Designing a minibinder against a bacterial pyrophosphokinase

An arginine on a loop of the target, with a second arginine close by, presents a patch of positive charge to an approaching binder. The target is 2-amino-4-hydroxy-6-hydroxymethyldihydropteridine pyrophosphokinase, a folate pathway enzyme from a Verrucomicrobiota bacterium, and the binder has 73 residues and three helices. All structures and binding effects here are predictions; nothing was measured.

Target sequence: MGCPAEAGAVRHAGRAWSQVKVGISLGSNVGDRLQHLQHAKNYLLSLSPERWHRASPVYETEPVDCPAGAEKFLNAVLEIEFTGAPRTLLKKLLAYEKAHGRDRAAGPNAPRTIDLDILYFGEKEVLEKDLVIPHPRLAGRRFVLVPLSTICPDRIIKGTGKTVRQLLRELPAREVRFVQQDW

Starting binder: MPSEVRRLSRREKRRLARALIERDYRGRPIEDLYDAIVGFRAMARKAPPRRRRILLALARYFARELARRRAAQ

That arginine is Arg141, and its neighbour is Arg137. Each design is built on the best so far, the incumbent, and compared with it. Substitutions always refer to the binder.

With p.Asp32Trp, the modelled interface deteriorates. Asp32, on binder helix 2, forms salt bridges with the target's Arg137 and Arg141, whereas the variant finds no reliable binding position. A bulky, neutral indole cannot replace that charge pairing, which probably explains the loss.

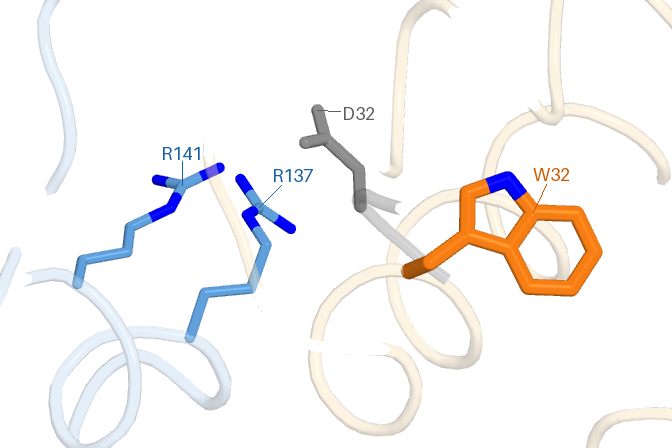
p.Asp32Trp beside target Arg137 and Arg141, with the old side chain gray, the new one orange and target residues blue. In every panel, a dashed line is a polar contact in that particular model; a bond that most other predictions lack is treated as absent in the text.

The modelled interface deteriorates under p.Phe40Met. Phe40, also on helix 2, rests against the target's Pro136, and with methionine the binder's placement becomes uncertain. A flexible, unbranched chain may cover the proline ring less snugly.

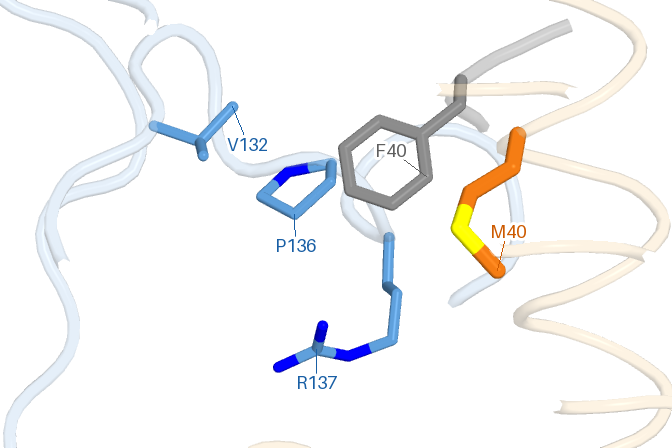
p.Phe40Met with target Val132, Pro136 and Arg137.

Next comes p.Leu20Met + p.Asp24Tyr + p.Phe40Leu, and the modelled interface deteriorates. On helix 1, Leu20 lies against target residues Asp130 to Val132, while Asp24 only grazes Arg104. No dependable complex emerges, and with the Pro136 contact altered too, the cause cannot be singled out.

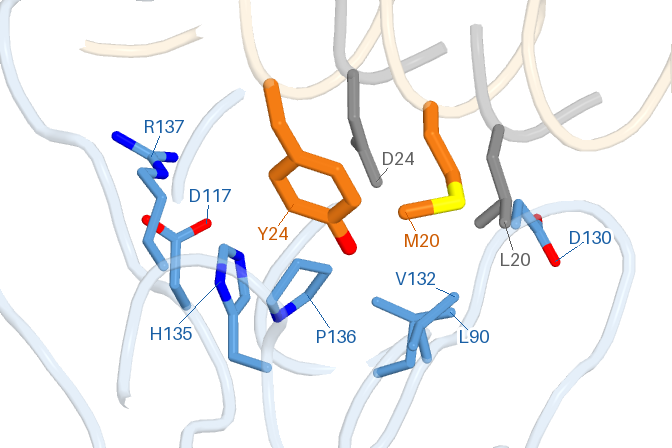
p.Asp24Tyr and p.Leu20Met near target Asp130, Val132 and Pro136.

For p.Leu16Ala + p.Asp35Glu + p.Leu55Ile, the modelled interface deteriorates. In the incumbent, Leu16 covers the target from Leu127 to Asp130, Asp35 pairs with Arg141, and Leu55 on helix 3 touches Leu127. The variant has no settled placement. Alanine gives up hydrophobic surface, glutamate moves the charge outward and isoleucine shifts a branch, any of which could matter.

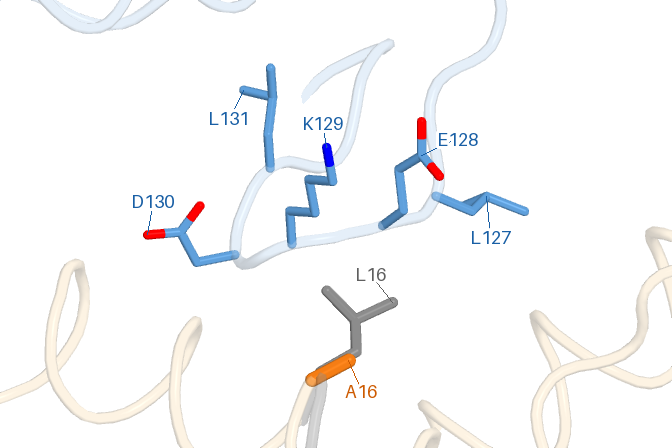
p.Leu16Ala, laid onto the earlier pose, with target Leu127 to Leu131.

The combination p.Tyr25Asn + p.Arg51Trp + p.Leu55Phe makes the modelled interface deteriorate. Tyr25 only skims the target loop around Pro136, but Arg51 forms a salt bridge with the target's Glu125 and leans on Leu127. Trading that charge for a large ring, next to another new ring, may be why no convincing complex forms.

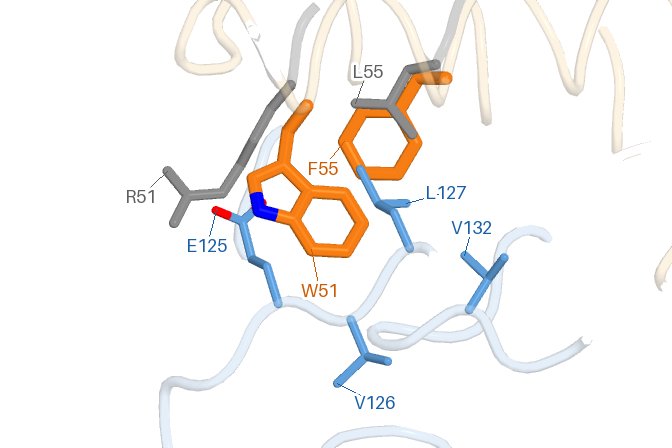
p.Arg51Trp and p.Leu55Phe, laid onto the earlier pose, with target Glu125 and Leu127.

With p.Ser3Asp, the modelled interface improves greatly. Neither residue makes lasting target contact from this loop near the binder's N terminus. Elsewhere, binder Lys46 gains a backbone hydrogen bond with the target's Gly159, and binder Glu4 approaches the like-charged Glu125. These contacts do not readily explain so large a gain. The design becomes the incumbent.

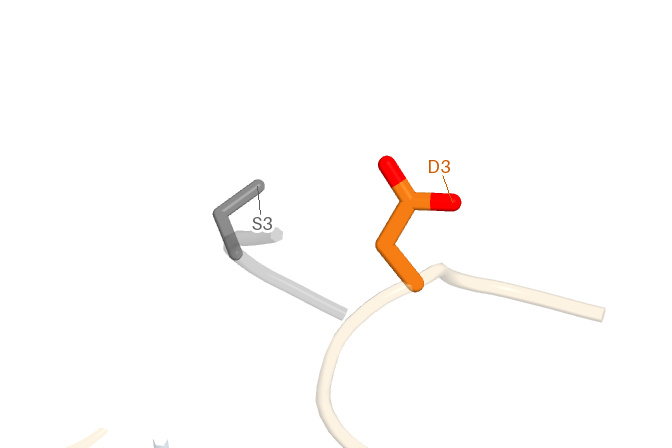
p.Ser3Asp, with the old binder laid onto the new pose and no target residue near enough to draw.

Under p.Leu16Tyr + p.Arg28Val + p.Ala47Gly, the modelled interface deteriorates sharply. Leu16 sits against the target stretch beginning at Leu127, loop residue Arg28 touches Phe73 and Arg112, and Ala47 brushes Gly159. The variant cannot be placed with confidence. Tyrosine may fit poorly where leucine sat, though shrinking the loop residues could also hurt.

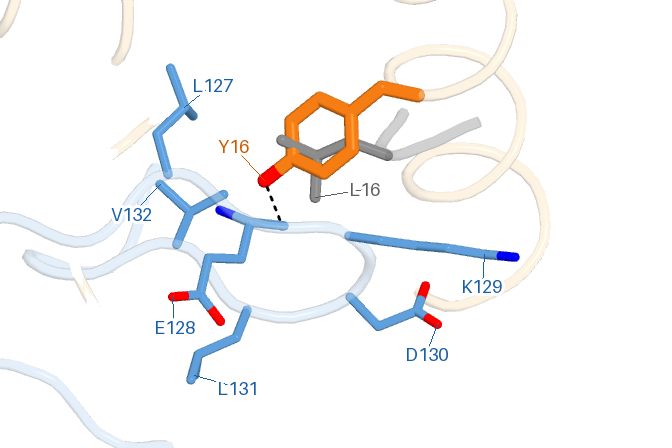
p.Leu16Tyr with target Leu127 to Val132.

The design p.Leu8Ile + p.Asp35Glu + p.Phe40Trp sees the modelled interface deteriorate severely. Leu8 hardly reaches the target, but Asp35 and Phe40 engage its Arg141 and Pro136. Both grow and no reliable complex remains, so helix 2 may have little spare room here.

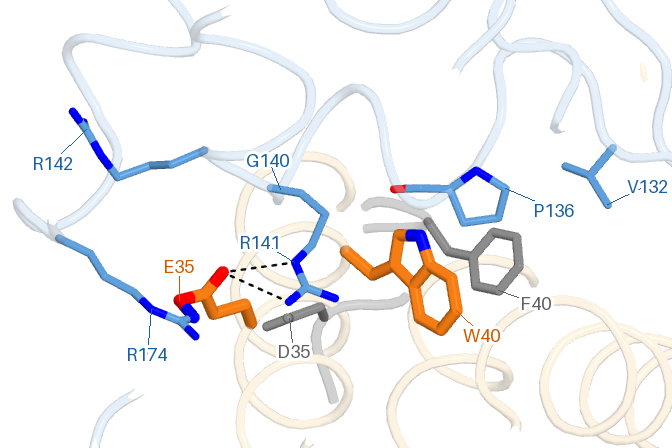
p.Asp35Glu and p.Phe40Trp with target Pro136, Arg141 and Arg174.

Given p.Leu16Ala + p.Arg23Glu + p.Lys46Gly, the modelled interface deteriorates steeply. Arg23 on helix 1 forms a salt bridge with the target's Asp130 and hydrogen bonds to its backbone, so glutamate would turn attraction into repulsion. Leu16 also loses bulk, while Lys46's bond to Gly159 needs no side chain. The binder's position becomes uncertain.

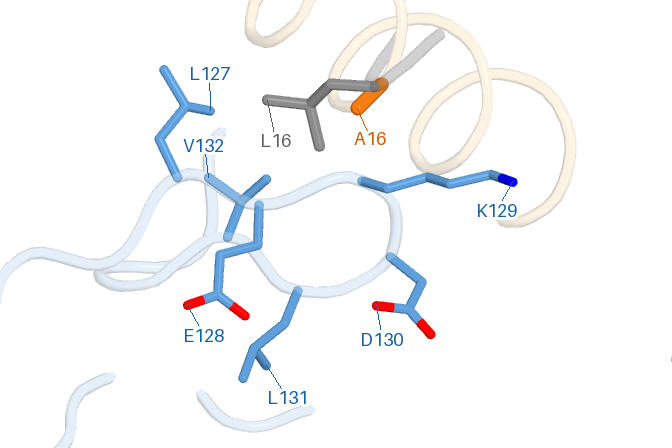
p.Leu16Ala with target Leu127 to Val132.

The modelled interface improves with p.Ile30Lys + p.Glu31Gln + p.Lys46Gly. Glu31 on helix 2 sat unfavourably near the target's acidic Asp65; neutral Gln31 keeps the contact with Val64 and hydrogen bonds to Asp65 through its own backbone. Lys30 just reaches Asp65, and Gly46 retains the Gly159 bond. Relief of repulsion is a plausible but unisolated cause, and all three substitutions carry forward.

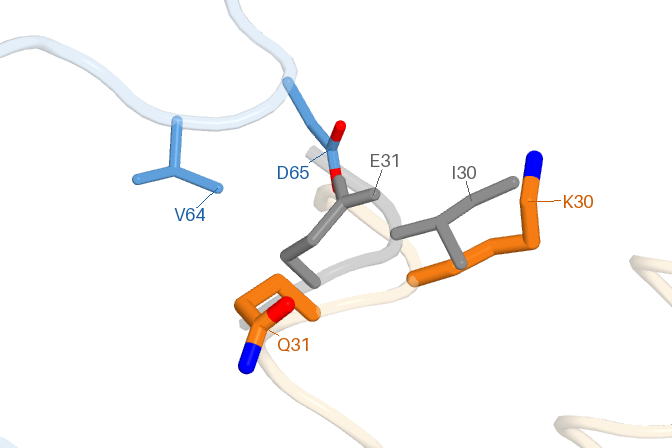
p.Glu31Gln and p.Ile30Lys with target Val64 and Asp65.

With p.Phe40Leu + p.Met43Leu + p.Leu55Tyr, the modelled interface deteriorates. Leu40 still meets the target's Pro136, and Tyr55 still meets Leu127. Leu43 keeps methionine's contacts with Pro134 and Gly159 and adds Thr160. The contacts offer no clear explanation.

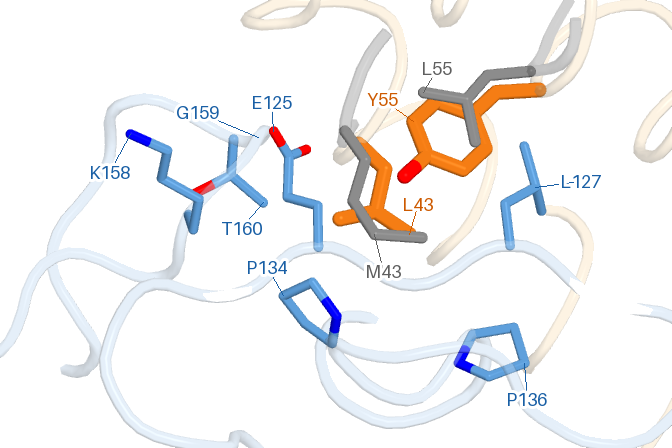
p.Met43Leu and p.Leu55Tyr with target Leu127, Pro134, Gly159 and Thr160.

For p.Ala19Leu + p.Asp35Gln + p.Ala36Asp, the modelled interface deteriorates markedly. The binder adopts a different pose. Gln35 loses the salt bridge to the target's Arg141 and lies against Arg174, while Leu19 has less contact with Lys129 than alanine did. Asp36 pairs with Arg137 and Arg141 without rescuing the design, suggesting that the acid's exact position matters.

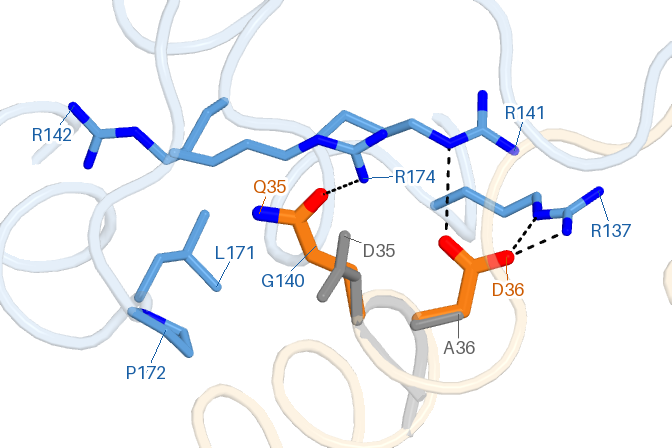
p.Asp35Gln and p.Ala36Asp, with the old binder laid onto the new pose, near target Arg137, Arg141 and Arg174.

Under p.Gln31Arg + p.Phe40Leu + p.Arg51Glu, the modelled interface deteriorates heavily. No trustworthy placement is found. Glu51 would repel the target's Glu125, which Arg51 attracts, and arginine may be too long for Gln31's place beside Val64 and Asp65.

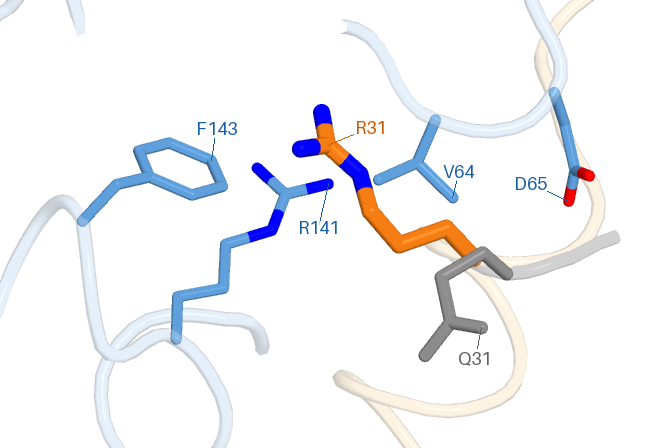
p.Gln31Arg, laid onto the earlier pose, with target Val64, Asp65 and Arg141.

Then comes p.Arg15Glu + p.Tyr34Arg + p.Leu55Tyr, and the modelled interface improves. Tyr34 had no regular partner, but Arg34 forms a salt bridge with the target's Asp65. Tyr55 keeps the Leu127 contact and adds a hydrogen bond to Glu125, while position 15 stays out of contact. Both new polar interactions may help, although Tyr55 also appeared in a design that fared worse. This becomes the incumbent.

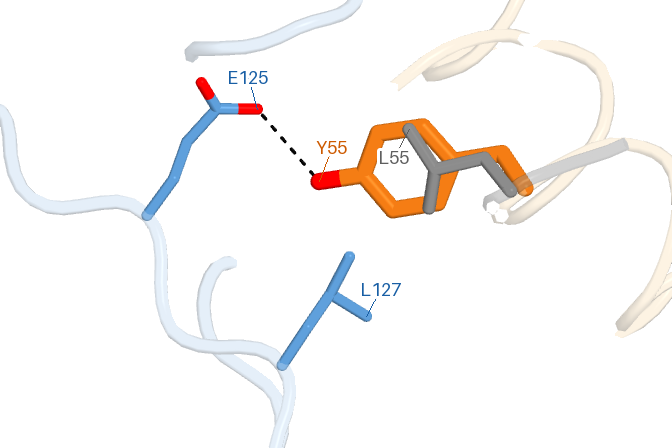
p.Leu55Tyr with target Glu125 and Leu127.

The modelled interface deteriorates badly with p.Phe40Leu + p.Met43Leu + p.Ile54Val. Leu40 and Val54 keep their target partners, Pro136 and Leu127. Leu43 stays on Pro134 but trades Gly159 for Thr160. Branched leucine may fit between these loops less well than methionine, though the contact change is modest for such a loss.

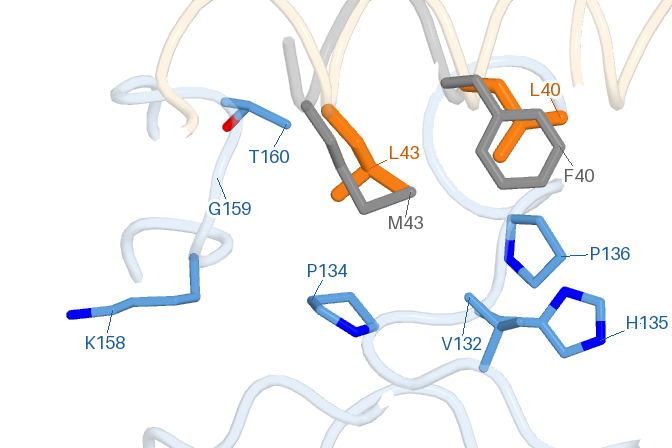
p.Met43Leu and p.Phe40Leu with target Pro134, Pro136, Gly159 and Thr160.

With p.Arg23Gln + p.Arg34Lys + p.Ala42Leu, the modelled interface deteriorates strongly. Lys34 preserves the salt bridge to the target's Asp65, but Gln23 largely lets go of Asp130, and the larger Leu42 reaches Glu170. The binder shifts, with Leu20 leaving Lys129 and Tyr25 losing its hydrogen bond to Arg137. Lost charge at 23 or added bulk at 42 could drive the move.

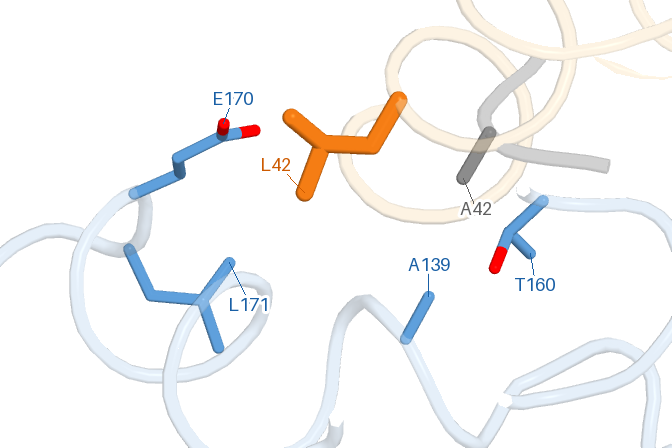
p.Ala42Leu with target Ala139, Thr160, Glu170 and Leu171.

On its own, p.Phe40Leu leaves the modelled interface essentially unchanged. Leucine covers the target's Pro136 as phenylalanine does, so an aromatic ring seems unnecessary in this setting. The incumbent keeps Phe40.

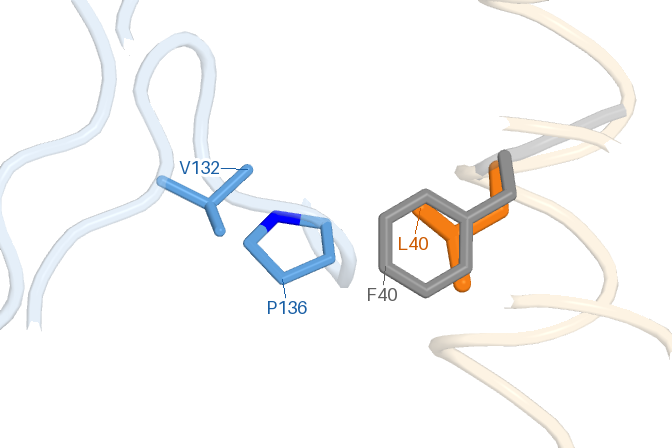
p.Phe40Leu with target Val132 and Pro136.

With p.Ile54Val, the modelled interface holds about steady, and the incumbent stays. The smaller valine still reaches the target's Leu127 from helix 3. Since this and p.Phe40Leu are each tolerated alone, their earlier loss alongside p.Met43Leu points to position 43, or to the combination.

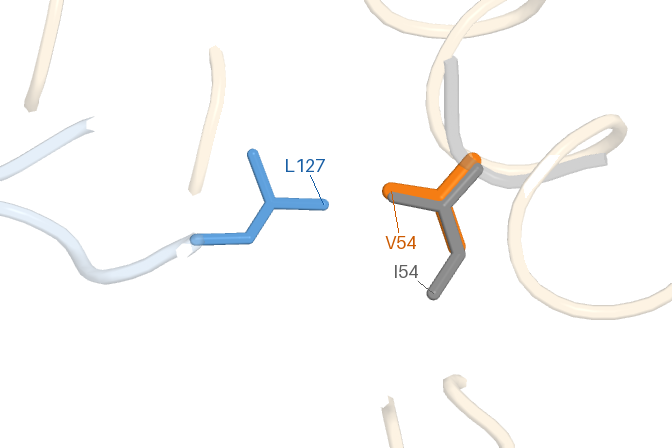
p.Ile54Val with target Leu127.

The best design overall carries p.Ser3Asp + p.Arg15Glu + p.Ile30Lys + p.Glu31Gln + p.Tyr34Arg + p.Lys46Gly + p.Leu55Tyr. Its interface is confidently predicted and far better in the model than that of the starting binder.

Final binder: MPDEVRRLSRREKRELARALIERDYRGRPKQDLRDAIVGFRAMARGAPPRRRRIYLALARYFARELARRRAAQ

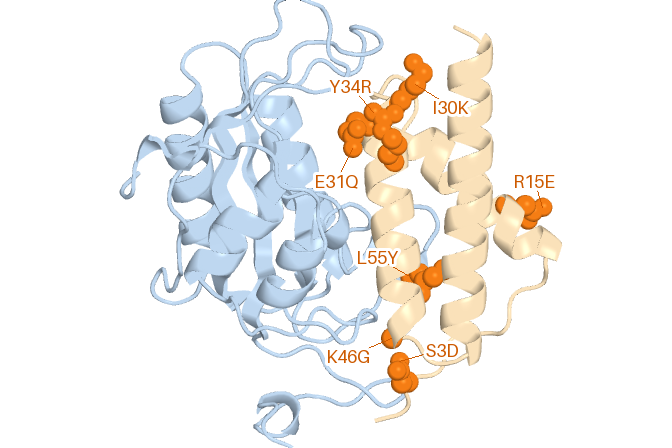
The final complex, with the target pale blue, the binder pale orange and side chains that differ from the start as orange spheres.

The predictions favor a binder that matches this target's charges patch by patch. Aspartates at binder positions 32 and 35 face Arg137 and Arg141, neutral Gln31 and basic Arg34 face Asp65, and Arg23 meets Asp130. Arg51 and Tyr55 share Glu125. Between these, the models favor nonpolar contacts: leucines at 16 and 20 around Lys129, phenylalanine or leucine at 40 on Pro136, methionine at 43 on Pro134, and isoleucine or valine at 54 on Leu127. The backbone at 46 and 47 bonds to Gly159. Asp3 is also favored, for reasons the contacts leave open.

The predictions argue against tryptophan at 32 and methionine at 40. More tentatively, because these changes came in groups, they discourage altering Leu16 or Asp35, removing the positive charge at 23 or 51, enlarging 40 or 42, and placing leucine at 43.